Designing a minibinder against SarZ

An arginine on one of the helices of SarZ, a bacterial helix-turn-helix transcriptional regulator, meets both acidic and aromatic side chains of the 78-residue starting minibinder.

Target sequence: MKNKEFDFSKMICFLLNSTSNAMIREYRPHLEEFQLTYPQYLVMMTLWNNDNILIKDISKETFFDSATLTPILKRLEEKSYIIRTQSLYDERGKIIKLTKEGKDLKDKTAHIFKNMECKIELSNEEQEDIIKICNKILSKLGN

Starting binder: SPKERALRAAENLDADAVIELASQYAKAVKESGLSEEDQRRKIKFLAEQLSEGQLYNGMPAERAEDVFRTILRKGGVQ

Here is the predicted structure of the unmutated complex.
């Protein structure tokens, strides 16, 4: 048998994109209970780690540029999970802060991330390997 | 379902299919017997999912925002 020139089962770009979308589909029904999209959830996780930060700090963590973040933040604010205030130091900078409702959401959604880990059943070694490989790729290509 | 098909179309950056399928969903929501407030919330949330799903998969922000607003307009949501 001849090898295929383009074997999708061995193409890194195809596999990573397919895996990402499959994980987002699995998250989706659980996040809907809290009126969150997956990109909104990423922003919330950034703030749960480090509240009261600039949009540029969220951009660094999520890899979303400011044009992508602006509508996401507006929608989270409309849901009363965050507030946006003008930085007194930087007129172009917005400071993003969790509301009480946004803070309380951390514990209410804690099971969602844990359930995903349980479902995919990767060993600790496999998780460490994926993290290392993905970060290597990102360091070469940028984000 | 129109919702599931719309979400898959968004992964593929097929904005025309997204808008068409979201319109079908909005029509079903309008006929559902839900309160007007619940109808608006459901339609708006799907519009967020579809627009941000396209953003996540590389659609330019201006285009994704156009898709979001188009879905709301066709669904009668302001």
């Amino acid at each position: 048998m001849k090898n295929k020139e383009f074997d999708f089962s061995k193409m890194i770009c195809f596999l990573l994109n397919s895996t990402s979308n499959a994980m987002i589909r699995e998250y989706r029904p659980h996040l809907e209970e809290f009126q969150l999209t997956y990109p909104q959830y990423l922003v919330m996780m950034t703030l749960w780690n480090n509240d009261n930060i600039l949009i540029k700090d969220i951009s660094k963590e999520t890899f979303f540029d400011s044009a992508t973040l602006t509508p996401i933040l507006k929608r989270l604010e409309e849901k009363s999970y965050i507030i946006r205030t003008q930085s007194l130091y930087d007129e172009r900078g917005k400071i993003i802060k969790l509301t009480k409702e946004g803070k309380d959401l951390k514990d209410k959604t804690a099971h969602i991330f844990k359930n995903m880990e349980c479902k995919i059943e990767l060993s600790n070694e496999e998780q460490e390997d994926i993290i290392k490989i993905c970060n290597k790729i990102l360091s070469k290509l940028g984000n | 379902s129109p919702k599931e098909r719309a979400l898959r179309a968004a992964e593929n950056l097929d904005a025309d299919a997204v808008i068409e399928l979201a319109s079908q969903y909005a029509k079903a929501v309008k006929e559902s017997g839900l309160s007007e407030e619940d109808q608006r919330r459901k339609i708006k949330f799907l519009a967020e999912q579809l627009s941000e799903g396209q953003l996540y998969n590389g659609m330019p922000a201006e285009r994704a925002e156009d898709v979001f607003r188009t879905i709301l307009r066709k669904g009668g949501v302001q």

All structures and changes in binding described here come from computation, not experiment. Each step alters the parent sequence, meaning the best design so far, and is judged against it.

Problem: What does p.Val77Leu do in the loop at the binder's C-terminal end?

Solution: It is predicted to be beneficial and joins the parent sequence. Neither valine nor leucine keeps in contact with the target, so the contacts do not explain the gain.

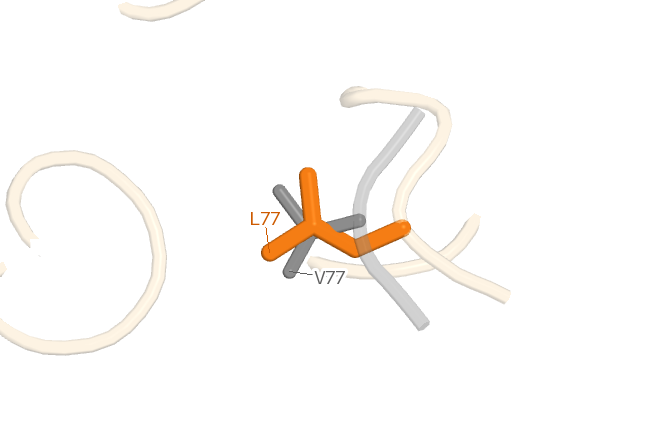
The p.Val77Leu site, with the old side chain gray and the new one orange; target residues, otherwise blue, are too distant to appear. Here and below, any dashes link polar atoms that lie close in one sampled model; some don't hold up in repeat predictions, and the text doesn't count them.

Problem: What follows from shortening an acidic side chain in binder helix 1 with p.Glu11Asp?

Solution: The substitution is computed to be strongly unfavorable, so Glu11 stays. Glutamate rests against target Asn21 and forms a salt bridge with target Arg25, whereas aspartate has no lasting partner. Hydrogen bonds from binder Tyr56 to target Ser20 and binder Asn57 to target Asn21 also disappear. Reach probably matters here.

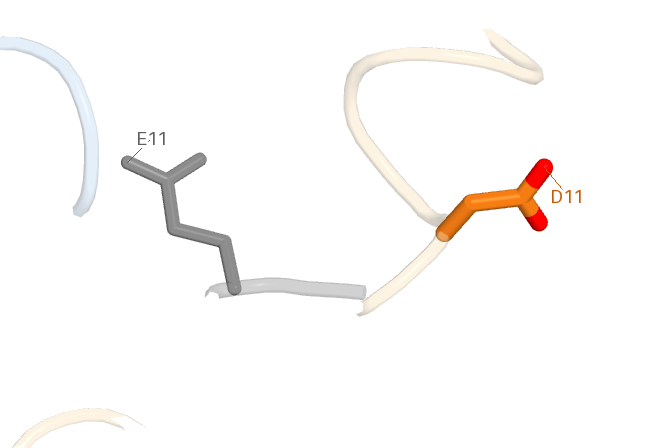
The p.Glu11Asp site, with the old binder laid onto the new pose and no target residue near enough to draw.

Problem: How does p.Glu48Gln, an amide for an acid in binder helix 3, fare?

Solution: It is predicted to be deleterious and is dropped. Glutamine keeps the hydrogen bond to target Gln40 and the packing against target Arg75, but the salt bridge to target Lys79 becomes a hydrogen bond. This basic patch appears to prefer a full negative charge.

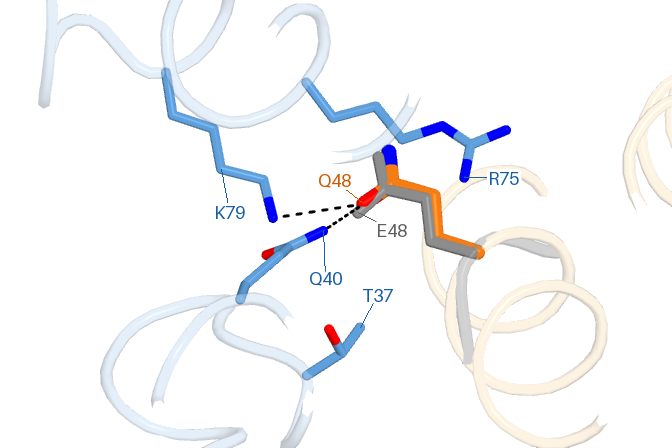
The p.Glu48Gln site with target Thr37, Gln40, Arg75 and Lys79.

Problem: What happens when p.Glu52Tyr places an aromatic ring in helix 3?

Solution: The prediction is strongly deleterious, and Glu52 remains. On the target, glutamate hydrogen-bonds to Thr37 and Gln40, fits against Pro39 and Ile72, and pairs with Arg75. Tyrosine touches only target Pro71. Binder Tyr56 and Asn57 lose their hydrogen bonds too, and some new packing nearby seems unable to replace this polar network.

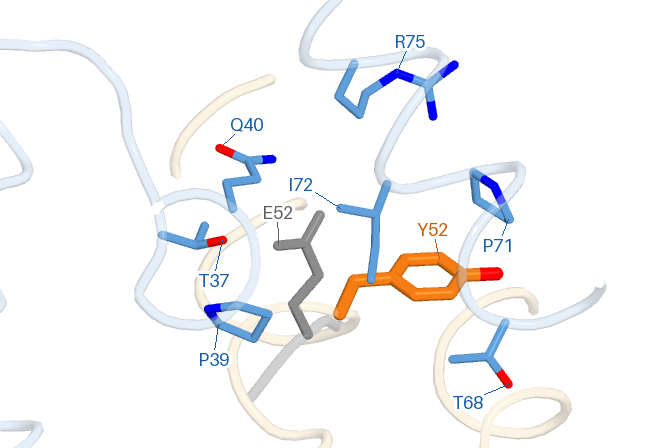
The p.Glu52Tyr site with target Thr37, Pro39, Gln40, Pro71, Ile72 and Arg75.

Problem: What is the effect of p.Leu55His, further along helix 3?

Solution: This step is computed to be unfavorable and is not kept. Leucine lies against target Thr68, and histidine reaches target Phe64 as well. However, binder Tyr56 and Asn57 lose their hydrogen bonds to target Ser20 and Asn21, suggesting that the ring unsettles its neighbors.

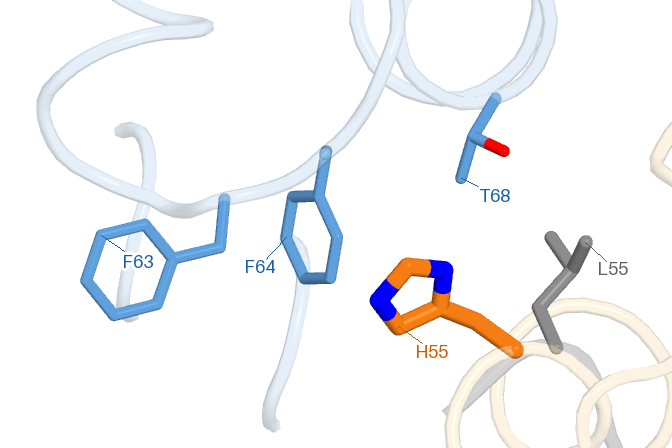
The p.Leu55His site with target Phe63, Phe64 and Thr68.

Problem: What does adding a hydroxyl through p.Phe45Tyr do in helix 3?

Solution: Its predicted effect is deleterious, so Phe45 stays. Phenylalanine covers target Glu32, Gln35, Leu36 and Thr37. Tyrosine gains a hydrogen bond to the target's Leu36 backbone but gives up the Thr37 contact. The new bond may not repay the lost packing and the cost of taking a hydroxyl out of water.

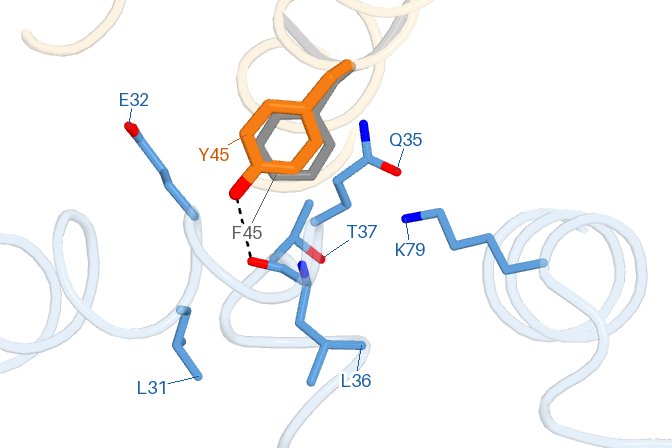
The p.Phe45Tyr site with target Glu32, Gln35, Leu36 and Thr37.

Problem: How does p.Gln49Glu, an acid for an amide in helix 3, fare?

Solution: It is computed to be favorable and is carried forward. Glutamine hydrogen-bonds to target Glu32, while glutamate lies against target Arg28 and Thr37 and forms a salt bridge with that arginine. The new charge pair plausibly accounts for the gain.

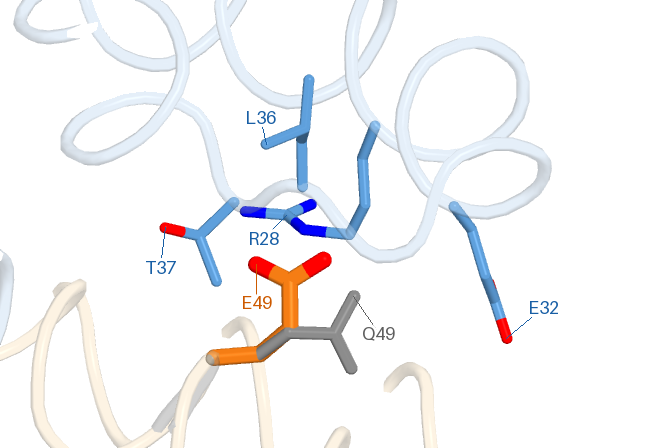
The p.Gln49Glu site with target Arg28, Glu32, Leu36 and Thr37.

Problem: What comes of lengthening an amide in helix 3 with p.Asn57Gln?

Solution: The computed result is unfavorable, leaving Asn57 in place. Both side chains hydrogen-bond to target Asn21, so the contacts offer no clear reason.

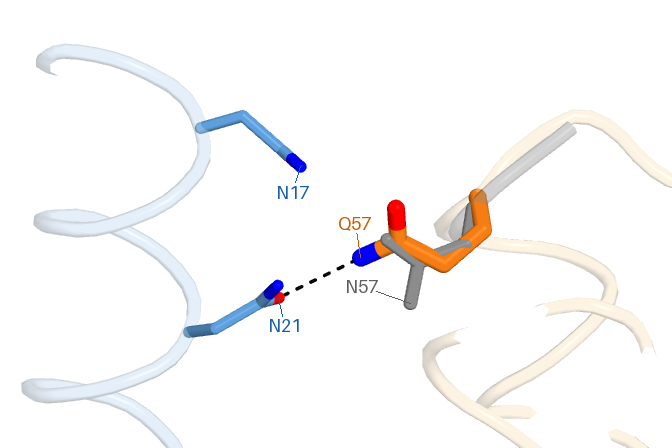
The p.Asn57Gln site with target Asn17 and Asn21.

Problem: What does p.Glu11Asp do now that the parent sequence carries Glu49?

Solution: Again it is predicted to be strongly deleterious and is rejected. Aspartate touches target Asn21 and forms salt bridges with target Arg25 and Arg28, but lacks glutamate's packing along Arg25. An added charge pair apparently cannot make up for the shorter side chain.

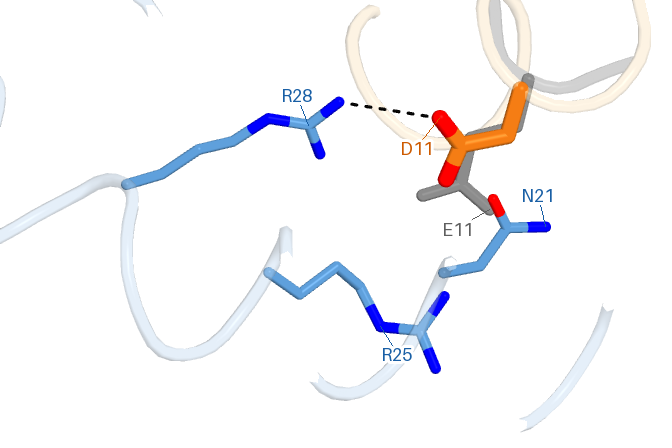
The p.Glu11Asp site with target Asn21, Arg25 and Arg28.

Problem: How does the same shortening play out in binder helix 4, as p.Glu65Asp?

Solution: It is predicted to be neutral, and the parent sequence is unchanged. Glutamate's salt bridge to target Arg75 goes, and aspartate finds no stable contact. That particular bridge seems dispensable.

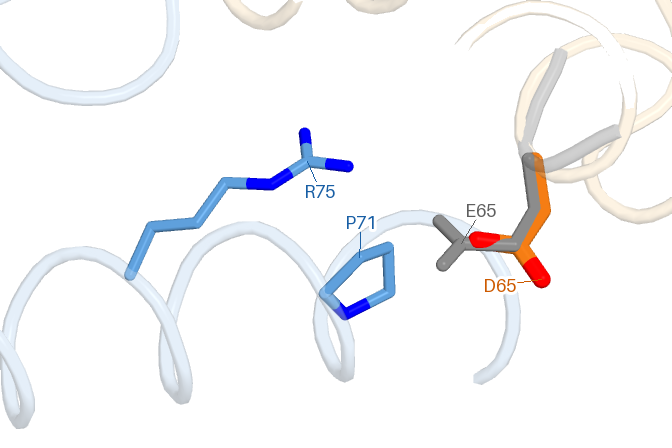
The p.Glu65Asp site with target Pro71 and Arg75.

Problem: What happens when p.Arg8Tyr removes a positive charge from helix 1?

Solution: The step is computed to be strongly unfavorable, so Arg8 stays. Arginine lies against target Arg25 despite their like charges, and tyrosine keeps that packing without the repulsion. These contacts leave the large loss unexplained.

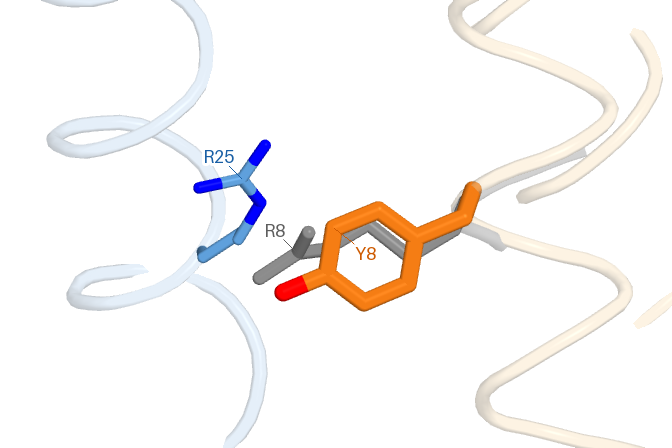
The p.Arg8Tyr site with target Arg25.

Problem: What do p.Leu7His in helix 1 and p.Leu50Val in helix 3 do together?

Solution: The pair is predicted to be neutral and is not adopted. Histidine keeps leucine's packing against target Arg28 and adds a hydrogen bond to it, while binder position 50 has no regular target partner either way. Meanwhile, binder Glu49 loses its bridge to target Arg28 and sits near the like charge of target Glu32. Gains and losses may cancel.

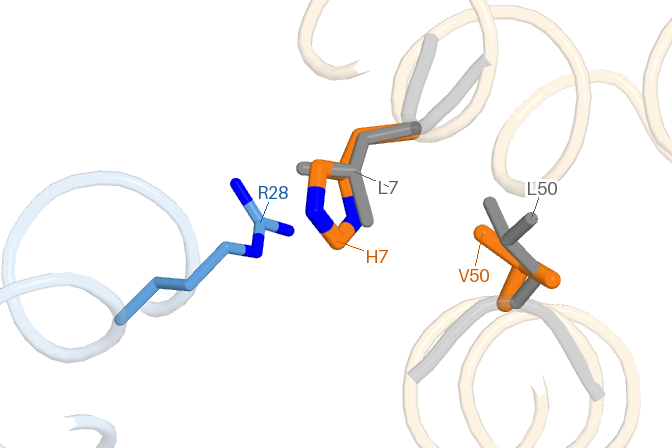
The p.Leu7His and p.Leu50Val sites with target Arg28.

Problem: What does a branched, nonpolar side chain do in helix 4, through p.Glu65Val?

Solution: It is computed to be unfavorable and is discarded. Valine trades the salt bridge with target Arg75 for contact with target Pro71. Since aspartate loses that bridge without penalty, the cost may lie in removing negative charge from the area altogether.

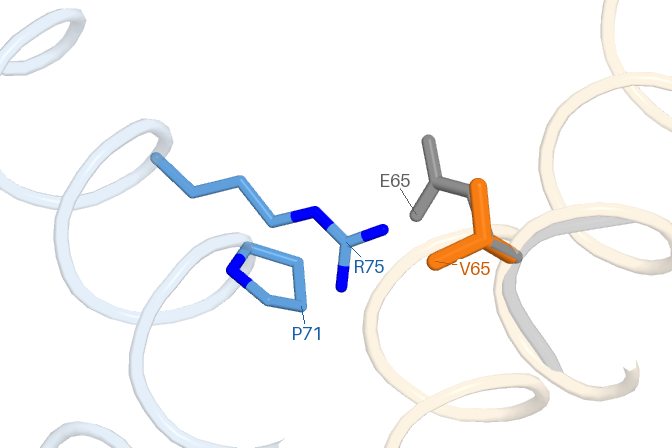
The p.Glu65Val site with target Pro71 and Arg75.

Problem: What follows when p.Glu11Ala trims this helix 1 side chain to a methyl group?

Solution: A strongly deleterious effect is predicted, and Glu11 is retained. Alanine loses the contacts with target Asn21 and Arg25, probably lacking both reach and charge. Elsewhere, binder Ser51 gains a hydrogen bond to target Arg75, and binder Glu52 parts from target Pro39.

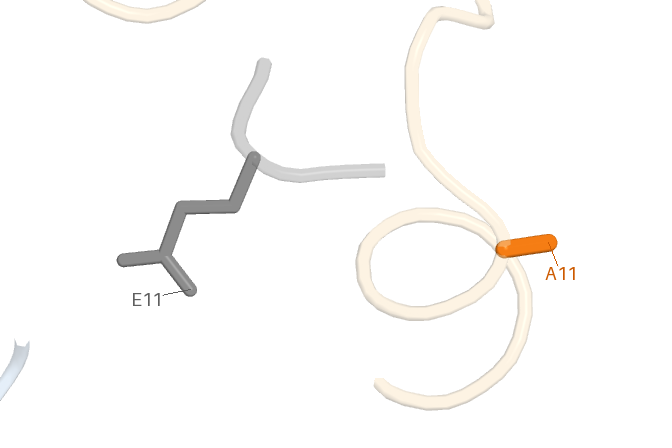
The p.Glu11Ala site, with the old binder laid onto the new pose and no target residue within drawing range.

Problem: How does p.Glu11Asp fare alongside p.Glu49Phe in helix 3?

Solution: Together they are computed to be strongly unfavorable, and neither is kept. Aspartate preserves the salt bridge to target Arg25 but none of glutamate's packing. Phenylalanine still lies against target Arg28 and Thr37 but cannot form a salt bridge. Binder Arg8 also leaves target Arg25, and binder Glu52 leaves target Pro39. Aspartate alone is already costly, so phenylalanine's share is unclear.

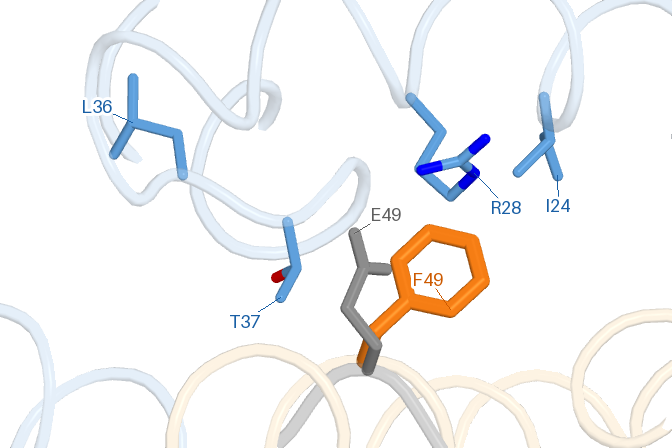
The p.Glu49Phe site with target Ile24, Arg28, Leu36 and Thr37.

Problem: What happens when p.Leu7His is paired with p.Leu55Ala in helix 3?

Solution: The combination is predicted to be beneficial, and both substitutions enter the parent sequence. Histidine again adds a hydrogen bond to target Arg28, while alanine only grazes target Thr68, where leucine rests fully. Binder Glu49 again comes near target Glu32. The added bond or the reduced bulk might help, but neither substitution is tested alone.

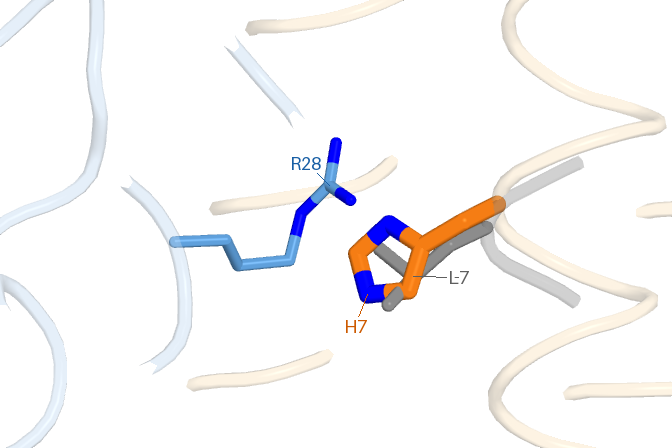
The p.Leu7His site with target Arg28.

Problem: What does p.Glu48Pro do within helix 3?

Solution: It is computed to be strongly unfavorable and is set aside. Glutamate engages target Gln40, Arg75 and Lys79, but the proline variant cannot be placed reliably on the target, so its contacts are unknown. Proline lacks both the charge and a backbone amide hydrogen, and may disrupt the helix.

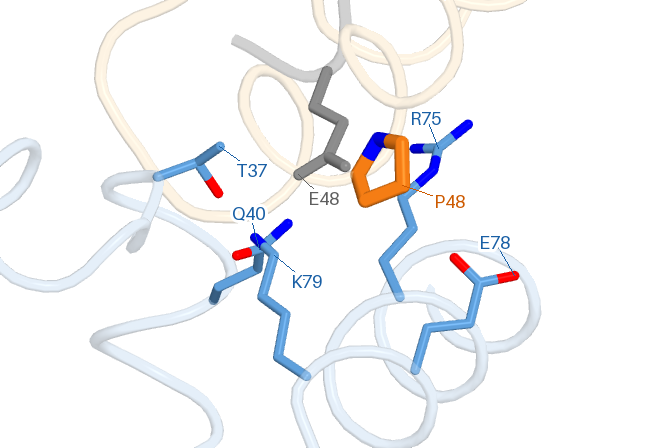
The p.Glu48Pro variant laid onto the earlier design's pose, with target Thr37, Gln40, Arg75, Glu78 and Lys79.

Problem: How does the nonpolar p.Glu11Leu fare in helix 1?

Solution: The prediction is deleterious, so glutamate stays. Leucine maintains contact with target Asn21 but loses the salt bridge to target Arg25, and binder Arg8 loses touch with that arginine too. The penalty is milder than those of aspartate or alanine in earlier parent sequences, suggesting that packing counts alongside charge.

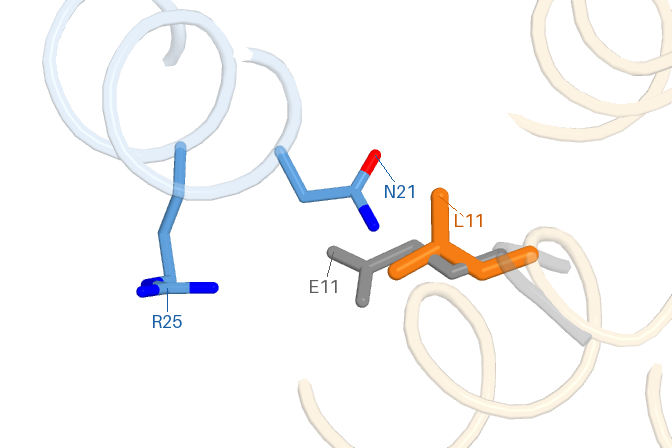
The p.Glu11Leu site with target Asn21 and Arg25.

The best design overall carries p.Leu7His, p.Gln49Glu, p.Leu55Ala and p.Val77Leu, a combination computed to be far more favorable than the start.

Final binder: SPKERAHRAAENLDADAVIELASQYAKAVKESGLSEEDQRRKIKFLAEELSEGQAYNGMPAERAEDVFRTILRKGGLQ

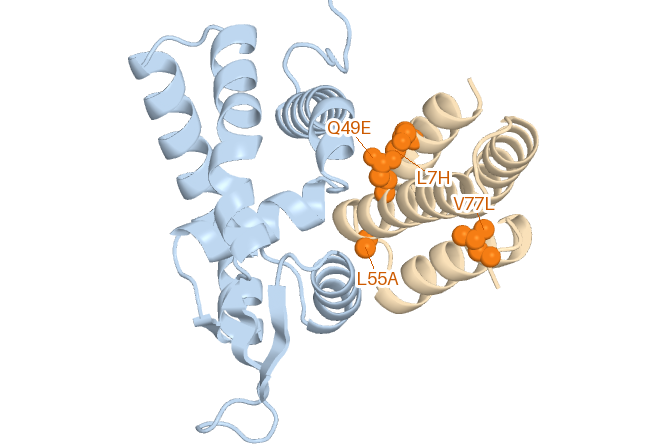
The whole final complex, with the target pale blue, the binder pale orange and side chains that differ from the start as orange spheres.

What does SarZ want from a binder? The predictions favor glutamates facing its basic residues: binder Glu11 at target Arg25, binder Glu48 at target Lys79, and binder Glu52 among target Thr37, Gln40 and Arg75. Binder Glu49 is favored beside target Arg28, although that salt bridge is absent from the final model, and either acid serves at binder position 65.

Around these charges, the predictions favor phenylalanine at binder position 45, arginine at 8, asparagine at 57, leucine at 77, and histidine at 7 together with alanine at 55. Binder Tyr56, never varied, supplies aromatic packing against target Ile24, Tyr38, Pro39 and Phe64. In the binder, the predictions argue against shortening Glu11, removing the charge at 11, 48 or 65, and placing tyrosine at 8, 45 or 52, histidine at 55 or proline at 48.